# Editing a minibinder against a DUF3088 family protein

The target, a DUF3088 family protein: MSDAVRADLFLLKPGFGDPAFPDDVFFDRYSALLEGVLVAFPKLASAIQVHHVDFERPRREVIRLAGENCQTLPRLVLPPGLGSHHATDEFEGRRSVAGATSIVAVLVELYDIPPPHP

The starting binder, 93 residues long: MKKFKDLSEEERKEVISLAKALVIDEDEIDSLNLSPEKKEELRKERNEAMKKLDKEGYAITFDGAHALRTLLKGLGLSSEEVDNIISEVKNNL

The predicted pose of the binder on its target:
């Protein structure tokens, strides 16, 4: 794991609206789980840059690193040359994966945190 | 936008297949009385379904049930029809 190159973790900002539920504001429970992991394991900050993303598409920062067909969050985009069988999306030389459980699996495998309790 | 009634049989089967993969939330898979290998298969199937909906713009968060509801409403189904489909799929898992 290189201190010079960090993975990019994209999380939804809490307090977003959703047109399907026009009177409500929300947080994303999958992104919130990963916020908790980052708090529990502060060492991850040297290896992972966190981005807080607005709900509305297009998600330009995500598209730049993961491609326009990979905008679902939370998403972890690995540094070039680093891979995991849990991270099967690929765009311009970088692997990525969406979903809280799959992202945690990558963090356990590549970034040396304990696995979640079963 | 193509409506559910206008879907081919193959297209309707694909929608039902997506529904089966997405109706169980990611965190619910851990509660199932299944082997770790089988749980991993379900996660992979769910992730593949979410990716298909991501490409179509329906998967805003990783919430599969929400993505499925968005797709079905986009296909012209009422909220009641969507609820009935989700219930039926859950009852036949």
């Amino acid at each position: 794991m290189s201190d010079a190159v960090r993975a990019d973790l994209f999380l939804l900002k809490p307090g977003f609206g959703d047109p399907a539920f026009p009177d409500d504001v929300f947080f994303d429970r999958y992104s919130a789980l990963l916020e908790g992991v980052l708090v529990a394991f502060p060492k991850l900050a040297s290896a992972i840059q966190v981005h807080h993303v607005d709900f509305e598409r297009p998600r330009r920062e995500v598209i730049r690193l993961a491609g326009e067909n990979c905008q679902t969050l939370p998403r972890l985009v690995l540094p070039p040359g680093l891979g995991s069988h849990h991270a099967t999306d690929e765009f311009e030389g970088r692997r990525s994966v969406a979903g809280a459980t799959s992202i945690v699996a990558v963090l356990v495998e590549l970034y040396d945190i304990p696995p979640p309790h079963p | 936008m193509k409506k559910f009634k206008d879907l081919s049989e193959e297209e309707r089967k694909e929608v039902i297949s997506l529904a089966k993969a997405l109706v169980i939330d990611e965190d619910e898979i851990d509660s199932l009385n299944l082997s770790p290998e089988k749980k991993e298969e379900l996660r992979k199937e769910r992730n593949e379904a979410m990716k298909k909906l991501d490409k179509e713009g329906y998967a805003i968060t990783f919430d599969g049930a929400h993505a499925l509801r968005t797709l079905l409403k986009g296909l012209g189904l009422s909220s009641e029809e969507v609820d009935n489909i989700i219930s039926e799929v859950k009852n036949n898992l």

The site consists mostly of loops. The target offers positive charges at R29, R57, R59 and R75, accessible backbone from Q71 to L73, and nonpolar surface at L12, Y30 and F55. The starting binder meets it chiefly with helix 3 and the following loop, A59 to F62.

All structures and binding effects here come from a structure prediction model, so they are plausible estimates and not measurements. Each round edits the best design so far, called the reference, and is compared with it.

## Round 1: I60N

What happens when an amide replaces an isoleucine in the binder's loop?

Result: Predicted affinity is far higher, and I60N enters the reference. Like isoleucine, asparagine rests against target F55 and bonds through its backbone to target R59. It adds a hydrogen bond to target R57 and a backbone pairing with target L73, while binder E26 gains a bond to target S102. A small amide seems to suit this partly polar spot.

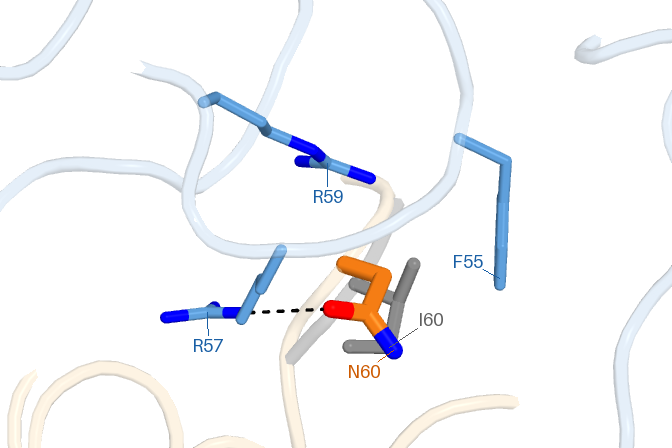
I60N, with the old side chain in gray, the new one in orange, and target F55, R57 and R59 in blue. Each close-up shows one of several predicted models, with close polar atoms joined by dashes; the text goes by what most predictions agree on, which may be fewer bonds.

## Round 2: D54R and D63I

How does the binder fare with arginine and isoleucine in place of two aspartates?

Result: It scores far below the reference, and the model cannot place it reliably. Binder D54 forms salt bridges with target R57 and R75, and binder D63 forms one with target R29. Arginine at 54 would plausibly repel the target's arginines, but the two edits cannot be separated.

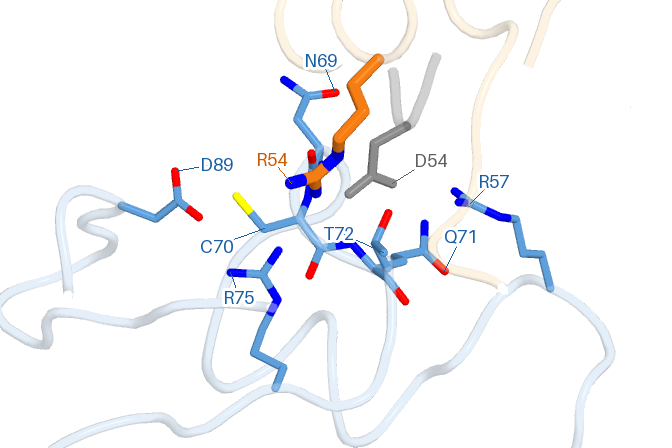
D54R, laid onto the reference pose, with target residues including R57, T72 and R75.

## Round 3: S17E

Does a negative charge on helix 1 matter?

Result: Predicted affinity is about the same, so the reference stands. Neither serine nor glutamate makes a lasting contact with the target, which probably explains the indifference.

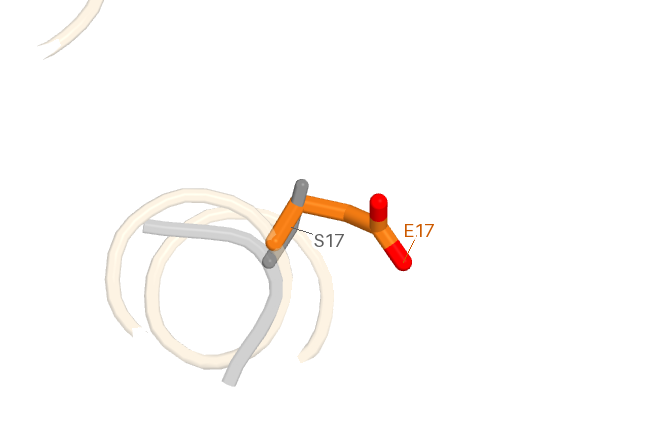
S17E, with no target residue near enough to draw.

## Round 4: D27S and G57M

What follows from removing a charge on helix 2 and giving a loop glycine a side chain?

Result: The variant is a much poorer predicted binder. Position 27 loses a faint contact with target T101, and methionine, like glycine, only grazes target R57. These contacts do not explain the drop, though the loop may need glycine's backbone freedom.

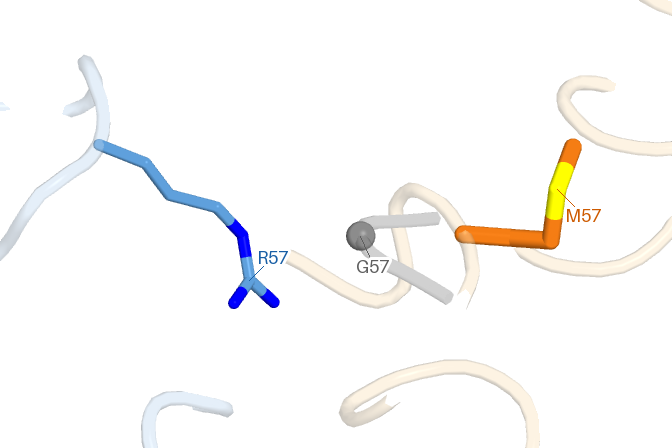
G57M beside target R57.

## Round 5: D54E and N60F

What do a longer acid at 54 and an aromatic ring at 60 do?

Result: Together they are expected to reduce affinity greatly. Glutamate keeps the salt bridge to target R75 but loses the one to R57. Phenylalanine lies against target F55, R57 and R59 without asparagine's hydrogen bond to R57, and binder A59 loses its bond to that arginine too. A looser hold on target R57 is a likely cause, and either edit could contribute.

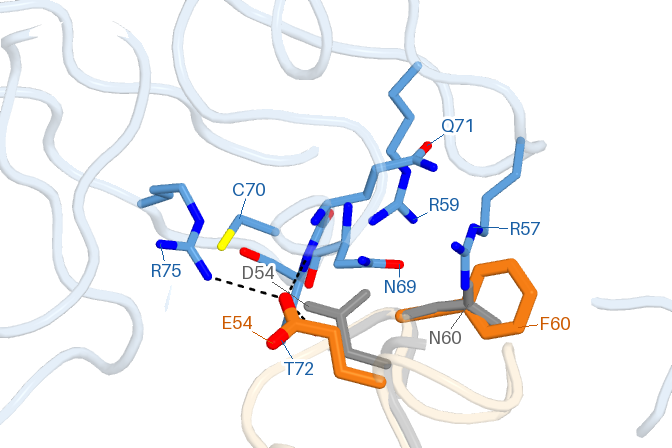
D54E and N60F among target residues including R57, R59 and R75.

## Round 6: H66S

How does trading a histidine on helix 4 for serine turn out?

Result: This is a better predicted binder and becomes the reference. Histidine sits against target F21, which serine hardly reaches. Meanwhile, binder K73 gains contact with target A20, and binder E26 loses its bond to target S102. The smaller residue may let helix 4 settle more comfortably against this target loop.

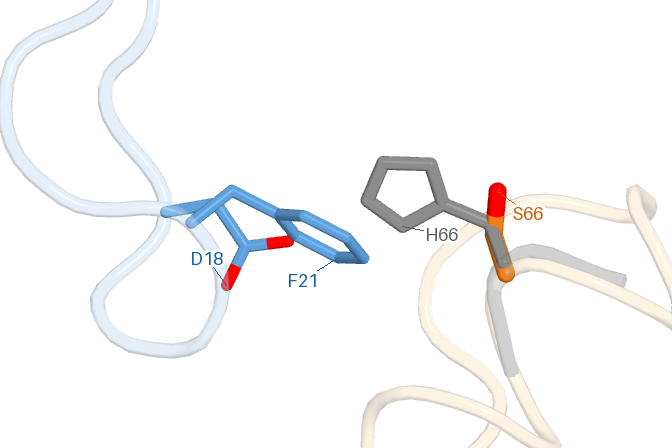
H66S with target D18 and F21.

## Round 7: N60T and A67S

What is the effect of hydroxyl side chains at 60 and 67?

Result: The pair scores far below the reference, with no dependable binding pose. Threonine is branched close to the backbone and may be unable to reproduce asparagine's bonds to target R57 and L73. Binder A67 has no stable target contact, but its edit could still matter through the fold.

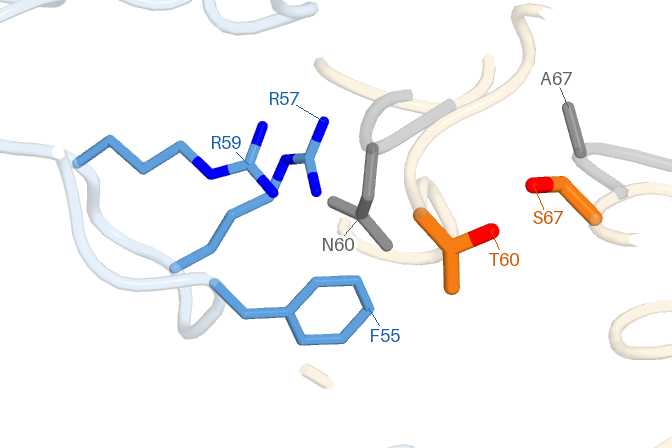
N60T and A67S, with target F55, R57 and R59.

## Round 8: M50F

Does swapping methionine for a ring on helix 3 change the prediction?

Result: Predicted affinity is lower, and M50 stays. Both side chains merely brush target T72, so the contacts offer no clear reason.

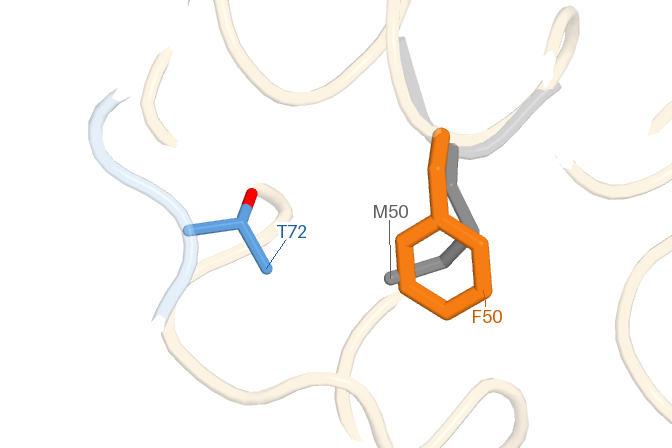
M50F near target T72.

## Round 9: V23I and N60D

What comes of a larger side chain at 23 and an acid at 60?

Result: The design is a poorer predicted binder. Position 23 stays off the interface. Aspartate forms a salt bridge with target R57, but the backbone pairing with target L73 disappears. Helix 4 also loses contacts with target A20 and F21, and new contacts made by binder E26 apparently do not compensate.

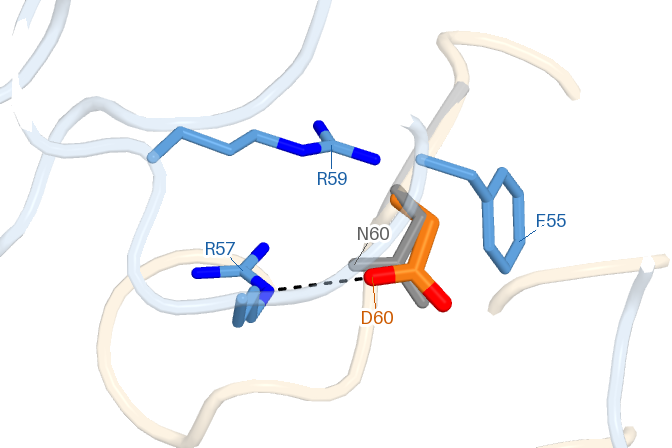
N60D with target F55, R57 and R59.

## Round 10: D27N and K51S

How does the binder respond when two charged residues become neutral?

Result: It scores below the reference. Binder K51 forms a salt bridge with target D89 that the short, uncharged serine cannot make. Position 27 has no persistent contact before or after, so the lost bridge is the likelier cause, although K51S is not tested alone.

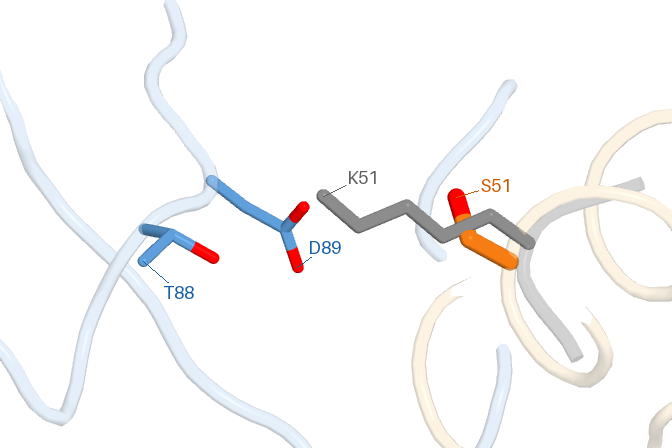
K51S with target T88 and D89.

## Round 11: N60V and S66H

What if valine takes position 60 while histidine returns to 66?

Result: Predicted affinity is far lower. Of asparagine's contacts, valine retains only the backbone bond to target R59, and binder D54 loses its salt bridge to target R75. Histidine bonds to target D18 and meets F21 and F55, yet round 6 favors serine here. Both edits may therefore share in the decline.

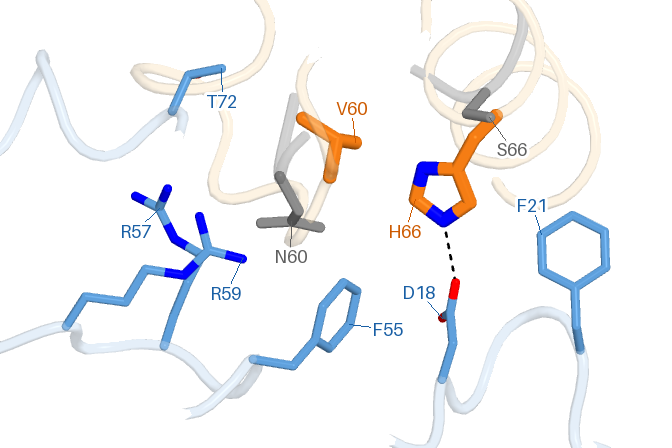
N60V and S66H with target residues including D18, F21, F55 and R57.

## Round 12: N60D

What does aspartate at 60 do by itself?

Result: It is expected to reduce affinity, so N60 remains. Aspartate makes salt bridges with target R57 and R59 and this time keeps the backbone pairing with target L73. As in round 9, however, binder R69 and K73 lose their packing against target F21 and A20. The charge may shift the binder at the expense of helix 4, suggesting that a new salt bridge can carry a cost elsewhere.

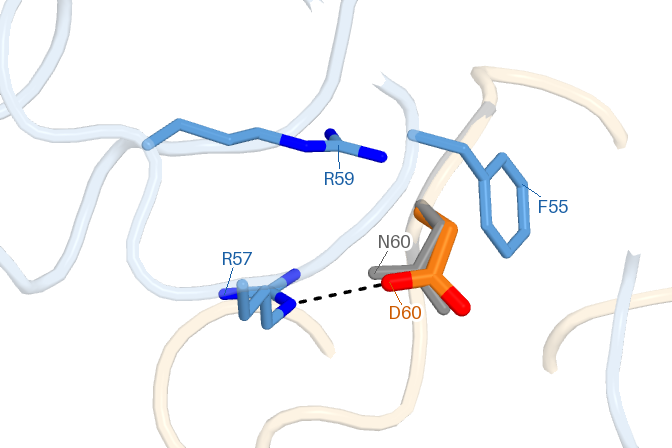
N60D beside target F55, R57 and R59.

## Round 13: T61N

How does a second asparagine in the loop fare?

Result: The variant scores far below the reference. Threonine nestles against target L12 and D28, whereas asparagine hydrogen-bonds to D28 and leaves L12. Other binder residues lose contacts with target R57, R29 and F21. Threonine's methyl group and branched shape probably help seat the loop.

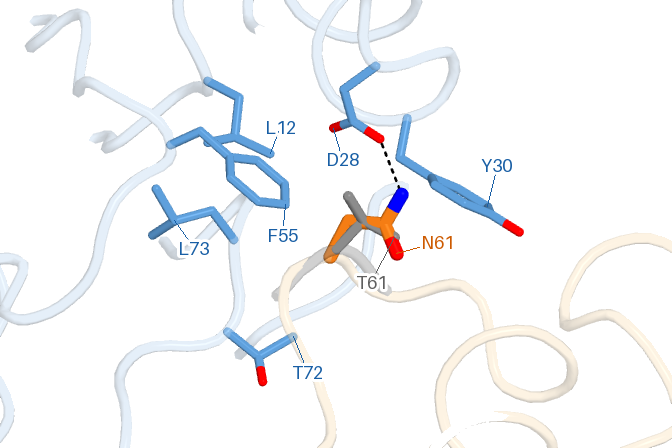
T61N with target residues including L12, D28 and F55.

## Round 14: R46F and K73L

What happens when two positive binder residues turn hydrophobic?

Result: The pair is expected to enhance affinity, and both edits join the reference. Leucine gives up lysine's hydrogen bond to the backbone of target A20 but still leans on that alanine. Binder R69 now meets it too, while binder E26 loses packing against target T101. Position 46 has no regular target contact in either form. Leucine may suit the nonpolar alanine, but an indirect effect of R46F is also possible.

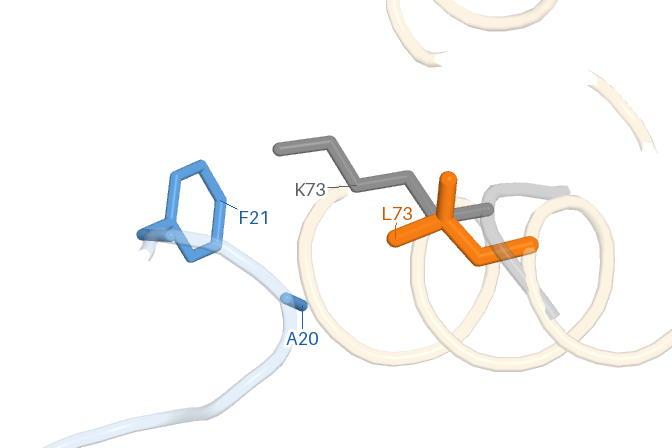
K73L with target A20 and F21.

## Round 15: D54Y

How does tyrosine compare with aspartate at 54?

Result: It makes a much poorer predicted binder. The ring lies against target R57, R59, Q71 and T72, but the salt bridges to target R57 and R75 vanish, along with the hydrogen bonds to target T72. Added bulk seems a poor substitute for a compact negative charge.

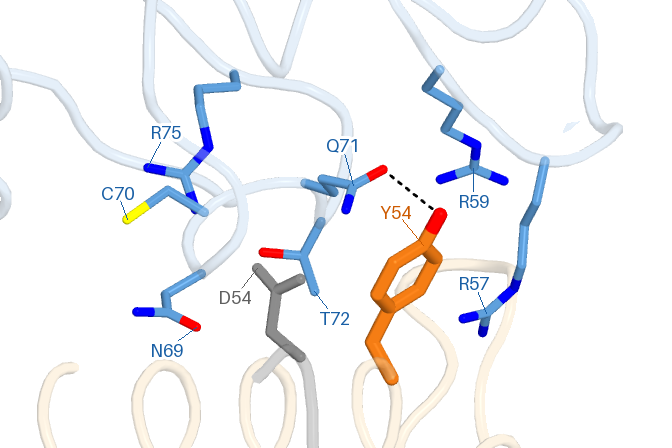
D54Y among target residues including R57, Q71, T72 and R75.

## Round 16: D63S and T70S

What do serines at 63 and 70 bring?

Result: Predicted affinity is higher, and both are carried into the reference. Position 63 trades its salt bridge with target R29 for a light touch on target Y30, while serine at 70 skims target D18 as well as A20. Binder N60 now fits against target R57 and R59, and binder T61 exchanges target D28 for F55. The smaller side chains may let the loop sit more snugly, though neither edit can be credited alone.

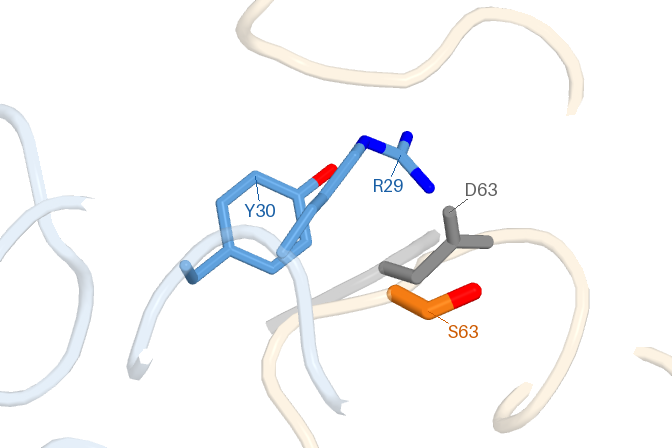
D63S with target R29 and Y30.

## Round 17: M50L

Does leucine at 50 make a difference?

Result: The variant scores about level with the reference, which keeps M50. Leucine, like methionine, makes only glancing contact with target T72. Taken with round 8, this suggests that the position accepts an aliphatic side chain more readily than a bulky ring.

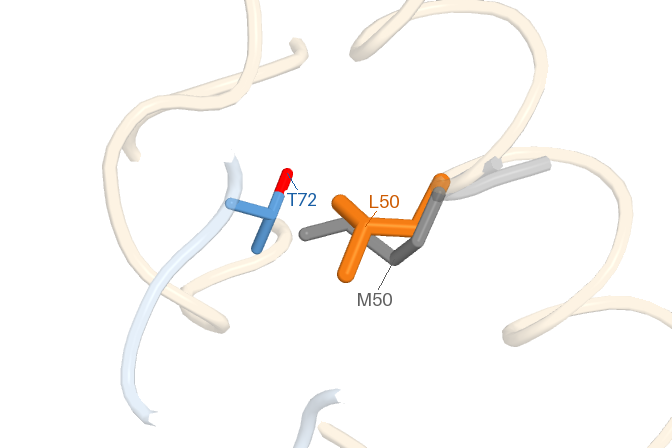
M50L near target T72.

## Round 18: A59H and T61L

What is the effect of enlarging both neighbors of binder N60?

Result: The design scores far below the reference, and its placement on the target is uncertain. In the reference, binder A59 bonds through its backbone to target R57 and T72, and binder T61 rests against target L12 and F55. Either larger side chain could crowd this close-fitting loop.

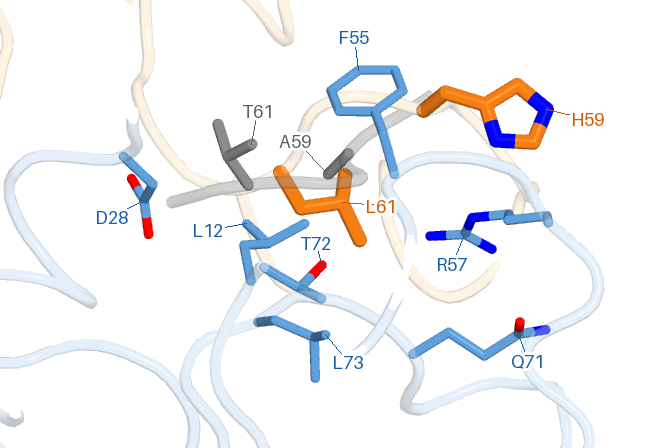
A59H and T61L, laid onto the reference pose, with target residues including L12, F55, R57 and T72.

## Round 19: D54N

What happens when position 54 keeps its size but becomes neutral?

Result: Predicted affinity is much lower, and D54 stays. Asparagine still hydrogen-bonds to target R57, T72 and nearby backbone, but it cannot form the salt bridges to target R57 and R75. Binder N60 also loses packing against target R57 and R59. Since the shape changes so little, the charge is probably what matters.

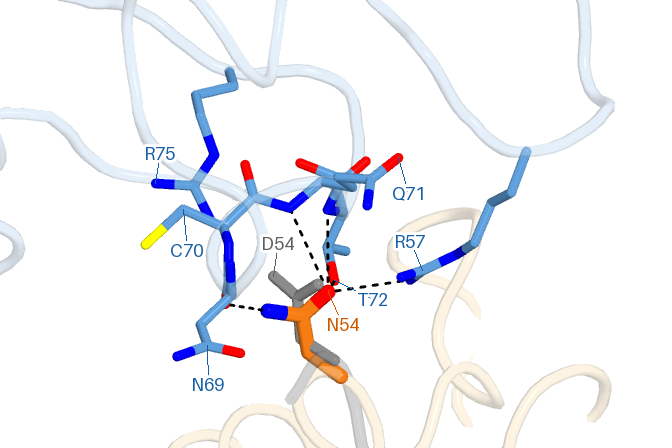
D54N with target residues including R57, T72 and R75.

## The final design

The best design is the one from round 16. It carries R46F, I60N, D63S, H66S, T70S and K73L, and is a far better predicted binder than the start, with a confidently modelled interface.

Its sequence: MKKFKDLSEEERKEVISLAKALVIDEDEIDSLNLSPEKKEELRKEFNEAMKKLDKEGYANTFSGASALRSLLLGLGLSSEEVDNIISEVKNNL

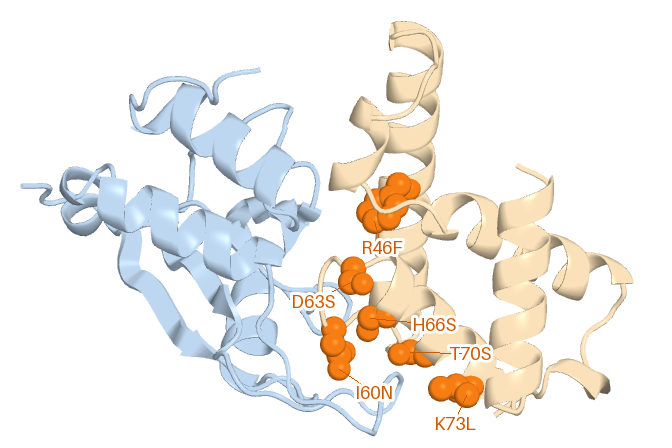
The final complex, with the target in pale blue, the binder in pale orange and the side chains that differ from the start as orange spheres.

## What this target wants from a binder

The predictions favor an interface built around binder position 54 and the loop from 59 to 62. Position 54 calls for aspartate, a short acid that reaches target R57 and R75 while bonding to the backbone of target Q71 and T72. At 60, neutral asparagine does best among the residues tried, bonding to target R57 and pairing its backbone with target L73. Binder A59 and T61 keep the loop compact, and binder F62, never edited, lies against target Y30, A98 and G99.

Around this core, the favored design keeps binder K51 opposite target D89, and binder D25 and D27 opposite target R29. A small serine is preferred at 66, where it bonds to target D18 in the final model, while binder R69 and L73 cover target A20. The hydrophobic residues at 46 and 73 and the serines at 63 and 70 are supported only as pairs.

The predictions argue against removing the charge at 54, adding a negative one at 60, or placing asparagine at 61 or phenylalanine at 50. Paired edits also cast doubt on a longer acid at 54 and on extra bulk at 57, 59 or 61. A new salt bridge or hydrogen bond is not expected to help if it unsettles the neighboring contacts.